Mutating a minibinder against an Emiliania huxleyi protein

The target is a Knr4/Smi1-like domain-containing protein from Emiliania huxleyi: MLDVVREVCATLQALPSVECVELEERPKCSAASIAEWERQHSPLRLPNDYKARRLAPRAFLLSSDGLLLRWSVLHCRQRLPIGHMHLARLADLRPVPDSAFLTATGERRPELPSEAQLRAVELDASTSSGRVCLLYAGGEGRAQVWFQDASCSWSFIASSFVDYFRLMVLHRGLPRWQYQYTDAGLDSVAKAWWRAFAADRCGSDTENRAQQVEYDGEGRIRELAPGKRAARAV

The starting minibinder is: MKKKLNKKEFKKVADEFTDFKEELEKMKKDGEISKKEAKSILESVVKELKSKYDSLELELILNLLILEAMN

Structure prediction before any mutation:
């Protein structure tokens, strides 16, 4: 997974307007530190594709304790921070309070799964625009990736951590890119950045197609069937 | 046919636009032109650059400079 991030760094650095690309150096997580986190947050288990190489050959935490990639463009002879890819450090993977699943009247938000017990852990809460979470519904032990936007509404993004990671790489960490998977969609400023820096992966006229783009196992982008952007878990 | 920009060319065009923007801001401060006139001149330059260069990133970044200078 870090190899894919390093490829993104090289691609960004080659772009004419990109002034600075910084990938923060982070140590690997130990199996012991992961087990301690799971003990402290029992009965939650981190997804295998996130924590364990043998069960998921692309286990992220065994390569890097979170992720921080930042990049800037040339603006007024200075660098303007534009994009970032962020995943919280293991120590900062915090449970989401139960109140986050409720409306102001105390009812379960209707967009969420109907399972009796929901739990979530923040993968990325680095901006005020929303938070990306591992969401656990029921006792099956699999976490999906969901986004809670600034209006507190929840949207499904990906069926697994690996699928979310692929989407994050595809969008190059552009501002508010997760909003493409919400009913609100991208704001006009976020659309402008996407058109300038990501549209070449999907064609210049394909905002809706980019929401449906999928990485194959060889790192190539594939177009998805219309209307399936968030339903790939099935 | 529009020309693609490399890094050196991008920086040259972006710096030249920035220099011109700063000249217009001085004229605005001195009362020689209005805010609306300065904005219109800069927007015309962006349109001309858009016709010459195949670079959505240049267009976006120059429009951001106009927004910062005017508001």
């Amino acid at each position: 997974m870090l190899d894919v991030v390093r490829e993104v760094c090289a691609t960004l650095q080659a772009l004419p307007s990109v002034e600075c690309v910084e990938l923060e150096e982070r140590p690997k997580c130990s199996a012991a530190s992961i087990a301690e986190w799971e003990r402290q947050h029992s009965p939650l288990r981190l997804p295998n594709d996130y924590k364990a190489r043998r069960l998921a050959p692309r286990a992220f935490l065994l390569s890097s304790d979170g992720l921080l990639l930042r990049w800037s463009v040339l603006h007024c002879r200075q660098r303007l921070p534009i994009g970032h890819m962020h995943l919280a450090r293991l120590a900062d993977l915090r449970p989401v309070p139960d109140s986050a699943f409720l409306t102001a009247t105390g009812e379960r938000r209707p967009e969420l799964p109907s399972e009796a017990q929901l739990r979530a852990v923040e993968l990325d809460a680095s901006t005020s625009s929303g938070r990306v979470c591992l969401l656990y519904a029921g006792g099956e032990g699999r976490a999906q990736v969901w986004f809670q936007d600034a209006s507190c509404s929840w949207s499904f993004i990906a069926s697994s951590f690996v699928d979310y990671f692929r989407l994050m790489v595809l969008h190059r960490g552009l501002p508010r890119w997760q909003y493409q998977y919400t009913d609100a969609g991208l704001d006009s400023v976020a659309k402008a950045w996407w058109r300038a820096f990501a549209a070449d992966r999907c064609g210049s006229d394909t905002e809706n197609r980019a929401q449906q783009v999928e990485y194959d196992g060889e790192g190539r982008i594939r177009e998805l069937a219309p209307g399936k952007r968030a339903a790939r878990a099935v | 046919m529009k020309k693609k920009l490399n890094k050196k060319e991008f920086k040259k065009v972006a710096d030249e636009f920035t220099d011109f923007k700063e000249e217009l801001e001085k004229m605005k401060k001195d009362g020689e032109i209005s805010k609306k006139e300065a904005k219109s001149i800069l927007e015309s330059v962006v349109k001309e650059l858009k016709s010459k260069y195949d670079s959505l990133e240049l267009e976006l970044i120059l429009n951001l400079l106009i927004l910062e200078a005017m508001n």

All structures and binding outcomes here are predictions, with no measured affinities behind them.

The first step is I61L, in the binder's third helix, where isoleucine rests against target V73 and H75. The variant outperforms the starting design in silico and becomes the current lead. L61 keeps V73 and trades H75 for W193, while binder E68 picks up H75. Leucine branches farther from the backbone, which probably helps it reach the tryptophan's nonpolar surface.

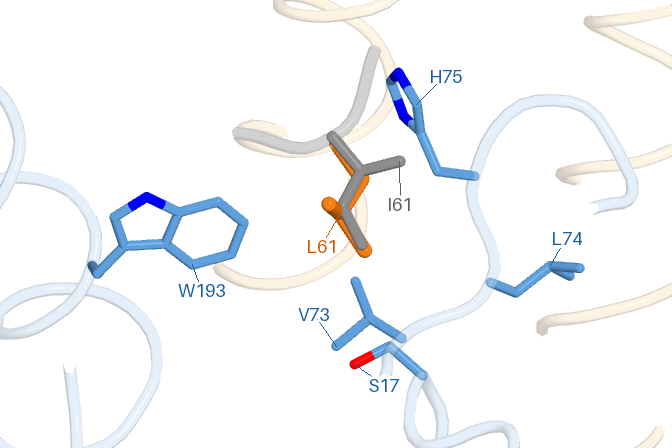
I61L near target V73, H75 and W193, with the old side chain gray, the new one orange and target residues blue. These views use one predicted model apiece and draw its polar contacts as dashes; the discussion ignores those that don't recur across predictions.

L56P/L60V/L64K replaces three leucines along that helix. L56 touches target A196, L60 covers A192, W193 and A196, and L64 meets H75. This variant ranks far lower, and no reliable complex emerges. Proline can disrupt a helix and lysine brings charge to a nonpolar contact, but the effects cannot be separated here.

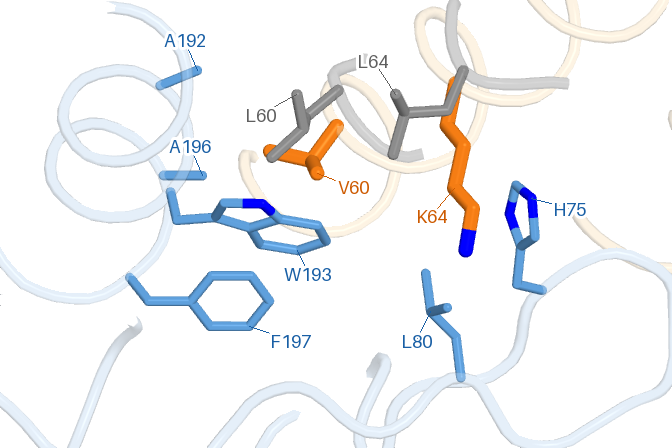
L60V and L64K overlaid on the lead's pose, near target H75, W193 and A196.

In the first helix, F10I/T18R changes a phenylalanine lying against target P16, S17 and L74, and a threonine touching C76 and R77. The pair is predicted to impair binding severely, leaving the binder's placement uncertain. Losing the aromatic ring could be responsible, as could putting an arginine beside the target's positive R77.

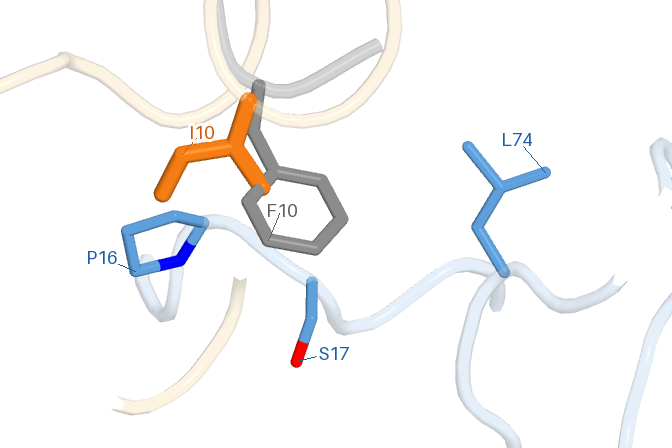
F10I overlaid on the lead's pose, with target P16, S17 and L74.

L64E changes only the leucine that meets target H75. It underperforms badly in silico and yields no dependable bound structure. The likely lesson is that this site needs a nonpolar side chain, since a carboxylate is costly to withdraw from water.

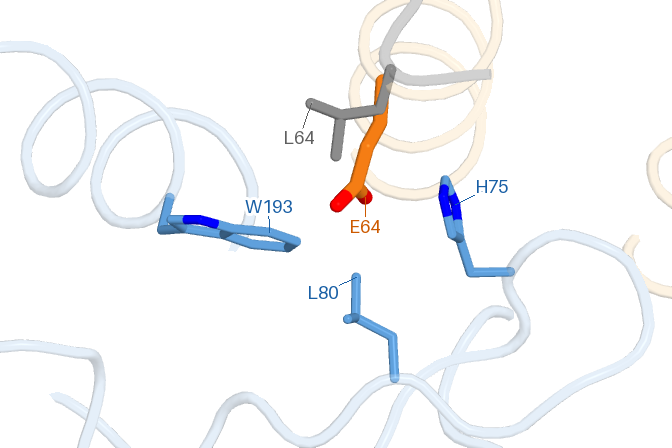
L64E overlaid on the lead's pose, with target H75, L80 and W193.

Next comes D15F/D19A/L64Q. Binder D15 has a backbone-mediated hydrogen bond with target R77, D19 forms a salt bridge with the same arginine, and L64 touches H75. The combination ranks much lower, with no convincing docking. It removes negative charge near R77 and makes position 64 polar, and either might be enough.

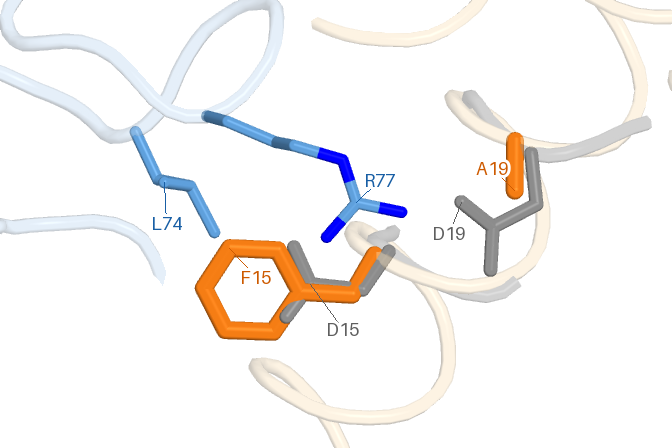
D15F and D19A overlaid on the lead's pose, beside target L74 and R77.

D19Q alters just the aspartate paired with target R77. Predicted binding is sharply impaired, and the model cannot settle on a complex. Glutamine can hydrogen-bond but is neutral, so the charge at position 19 appears to matter.

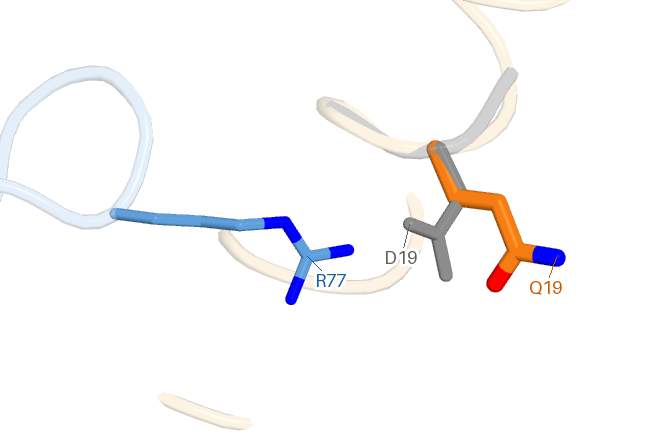
D19Q overlaid on the lead's pose, beside target R77.

D15N/L65V changes the aspartate hydrogen-bonded to target R77 and a leucine contacting H75 and C76. The double mutant ranks higher and takes over as the current lead. N15 preserves the backbone-mediated bond, whereas V65 only grazes H75 and C76. Elsewhere, binder E57 gains contact with target P16, and E68 loses H75. These shifts do not clearly explain the gain, and neither mutation can be credited alone.

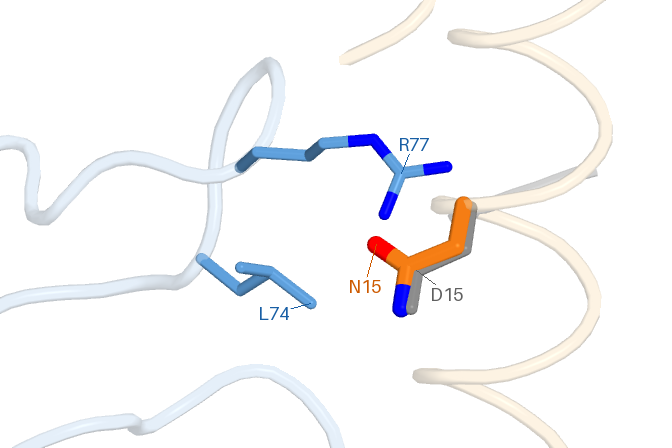
D15N with target L74 and R77.

L56I/L60M returns to the leucines facing the target's helix, L56 at A196 and L60 at A192, W193 and A196. In silico, it underperforms the current lead by a wide margin. Both new residues touch the same partners as before, so the contacts offer no explanation. A poorer fit of the longer methionine or the differently branched isoleucine is possible.

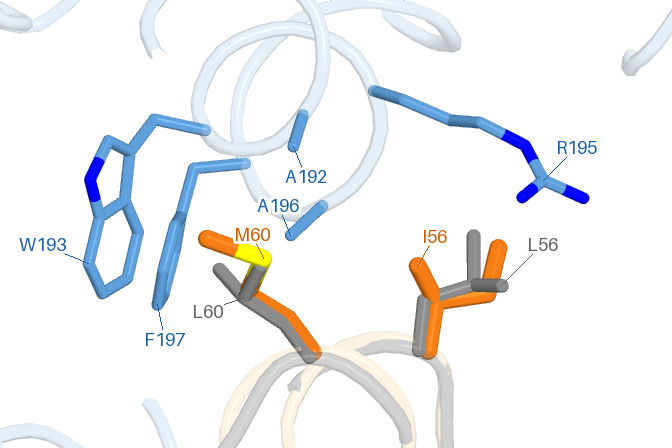
L56I and L60M with target A192, W193 and A196.

L56S puts a small polar residue in place of the leucine on target A196. The ranking is essentially unchanged, and the current lead keeps L56. Serine still touches A196 and adds a hydrogen bond to its backbone. A large hydrophobic group seems dispensable here, perhaps because the new bond offsets the lost surface.

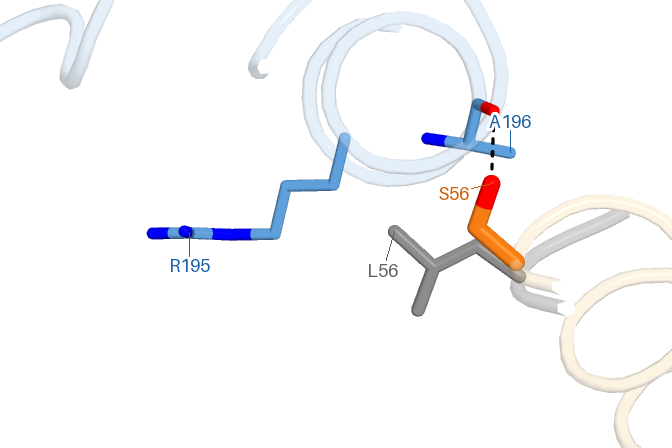
L56S beside target R195 and A196.

N15H replaces the asparagine that shares a backbone-mediated hydrogen bond with target R77. It is predicted to impair binding greatly, and no trustworthy arrangement is found. That bond alone does not explain such sensitivity. Aspartate and asparagine are both compact, so the histidine ring may simply fit poorly.

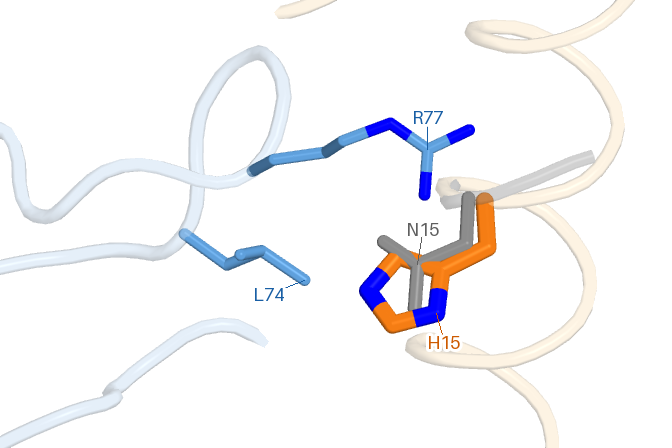
N15H overlaid on the lead's pose, near target L74 and R77.

L64I swaps in an isomer of a leucine that now touches both H75 and W193 on the target. The variant ranks lower. I64 retains H75 but loses W193, suggesting that this position needs leucine's shape as well as its nonpolar character.

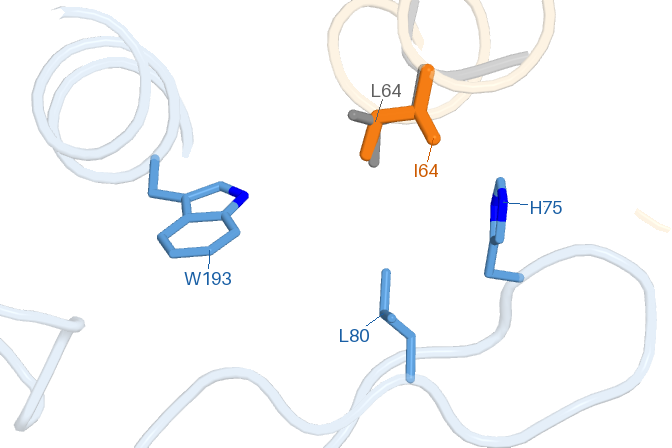
L64I with target H75, L80 and W193.

F10S replaces the ring that, in the current lead, lies against target P16 and S17. The mutant underperforms heavily in silico, without a credible bound position. Serine probably cannot supply the broad nonpolar face that phenylalanine lays over the proline.

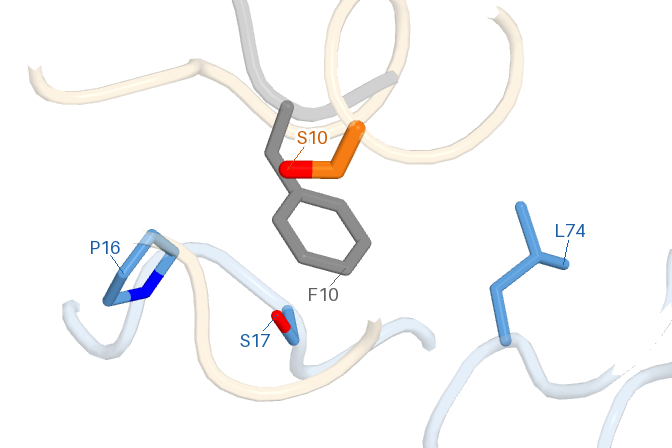
F10S overlaid on the lead's pose, with target P16, S17 and L74.

L60V, this time alone, shortens the side chain covering target A192, W193 and A196. It is predicted to improve binding and is carried forward. Valine keeps all those partners, so it may let the two helices sit together more comfortably. The result also suggests that L56P or L64K caused the earlier triple mutant's drop, although the surrounding sequence has since changed.

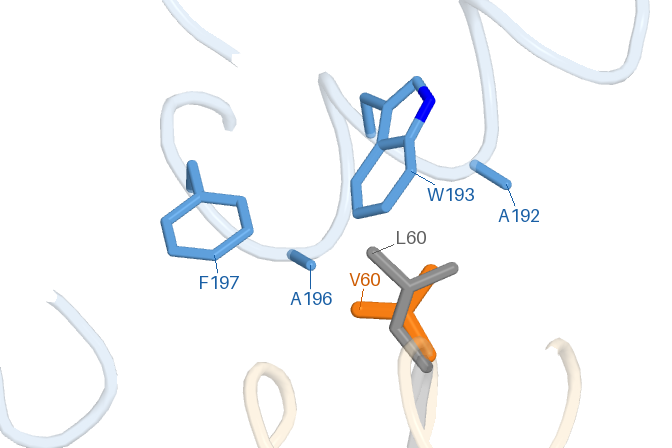
L60V with target A192, W193, A196 and F197.

L24A/L56A/V65Q combines a first-helix leucine that has no stable target contact, the leucine on target A196, and the valine skimming H75 and C76. The variant outperforms the current lead in silico and replaces it. A24 remains off the interface, A56 still meets A196, and Q65 makes fuller contact with H75 and C76. Binder F10 regains target L74 and E68 regains H75, while N15 loses its side contact with R77 and T18 loses C76. Glutamine's longer reach may help, but no mutation is isolated.

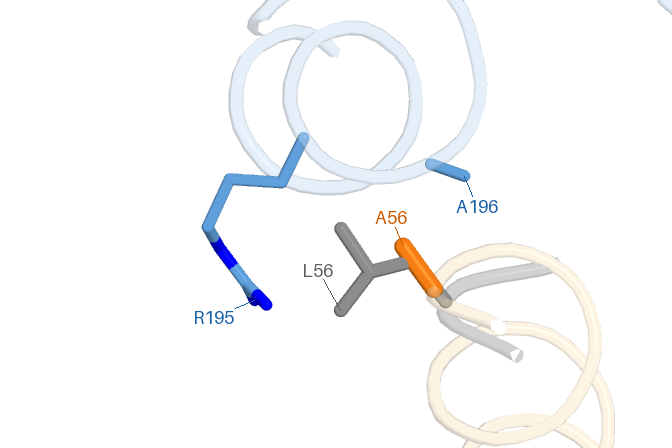
L56A beside target R195 and A196.

F10Y/L64K changes the phenylalanine on target P16, S17 and L74 together with the leucine on H75 and W193. It ranks far lower, with no well-defined complex, and is set aside. Lysine is suspect given the other results at position 64, but tyrosine's added hydroxyl may also be unwelcome.

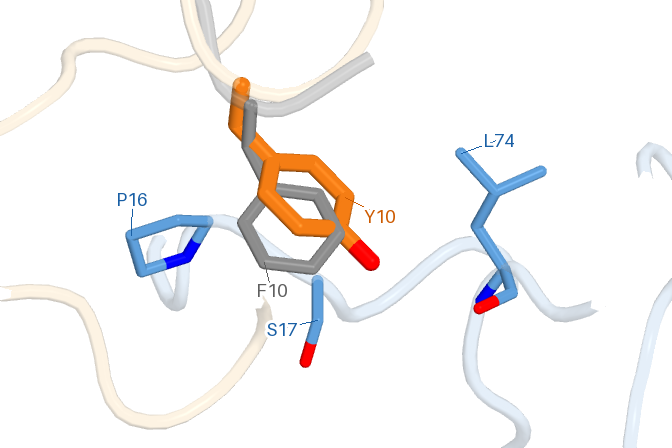
F10Y overlaid on the lead's pose, with target P16, S17 and L74.

The best design overall carries D15N/L24A/L56A/L60V/I61L/L65Q. It ranks far higher than the starting design and has a confidently predicted interface. Its sequence is: MKKKLNKKEFKKVANEFTDFKEEAEKMKKDGEISKKEAKSILESVVKELKSKYDSAELEVLLNLQILEAMN

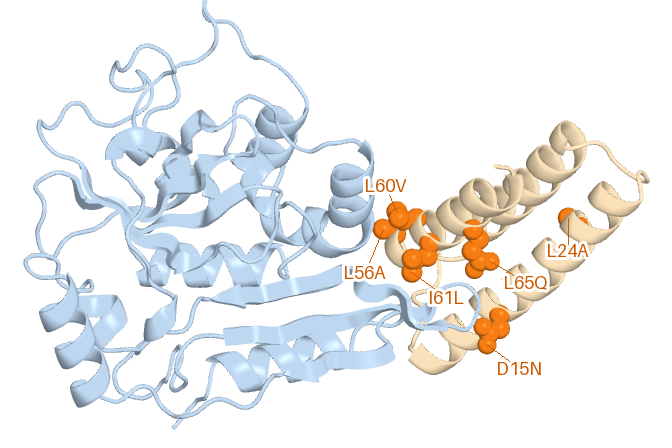
The final complex, with the target pale blue, the binder pale orange and side chains that differ from the start as orange spheres.

Against this target, the predictions favor a well-fitted nonpolar face on the binder's third helix: valine at 60 against target A192, W193 and A196, leucine at 61 against V73 and W193, and leucine at 64 against H75 and W193. Beside these, position 56 accepts a small residue, and binder Q65 and E68 engage target H75.

On the first helix, they favor phenylalanine at 10 over target P16, S17 and L74, an acidic residue at 19 paired with R77, and a compact residue at 15. Binder K7 hydrogen-bonds to the target backbone at Q13, L15 and V18, E22 forms another salt bridge with R77, and E57 on the third helix hydrogen-bonds to S17. These last positions are never varied, so their importance is inferred from the models alone.

The clearest things to avoid are glutamate or isoleucine at 64, a neutral replacement at 19, a small polar residue at 10 and histidine at 15. Proline at 56, methionine at 60 and arginine at 18 also warrant caution, though each appears only alongside other mutations.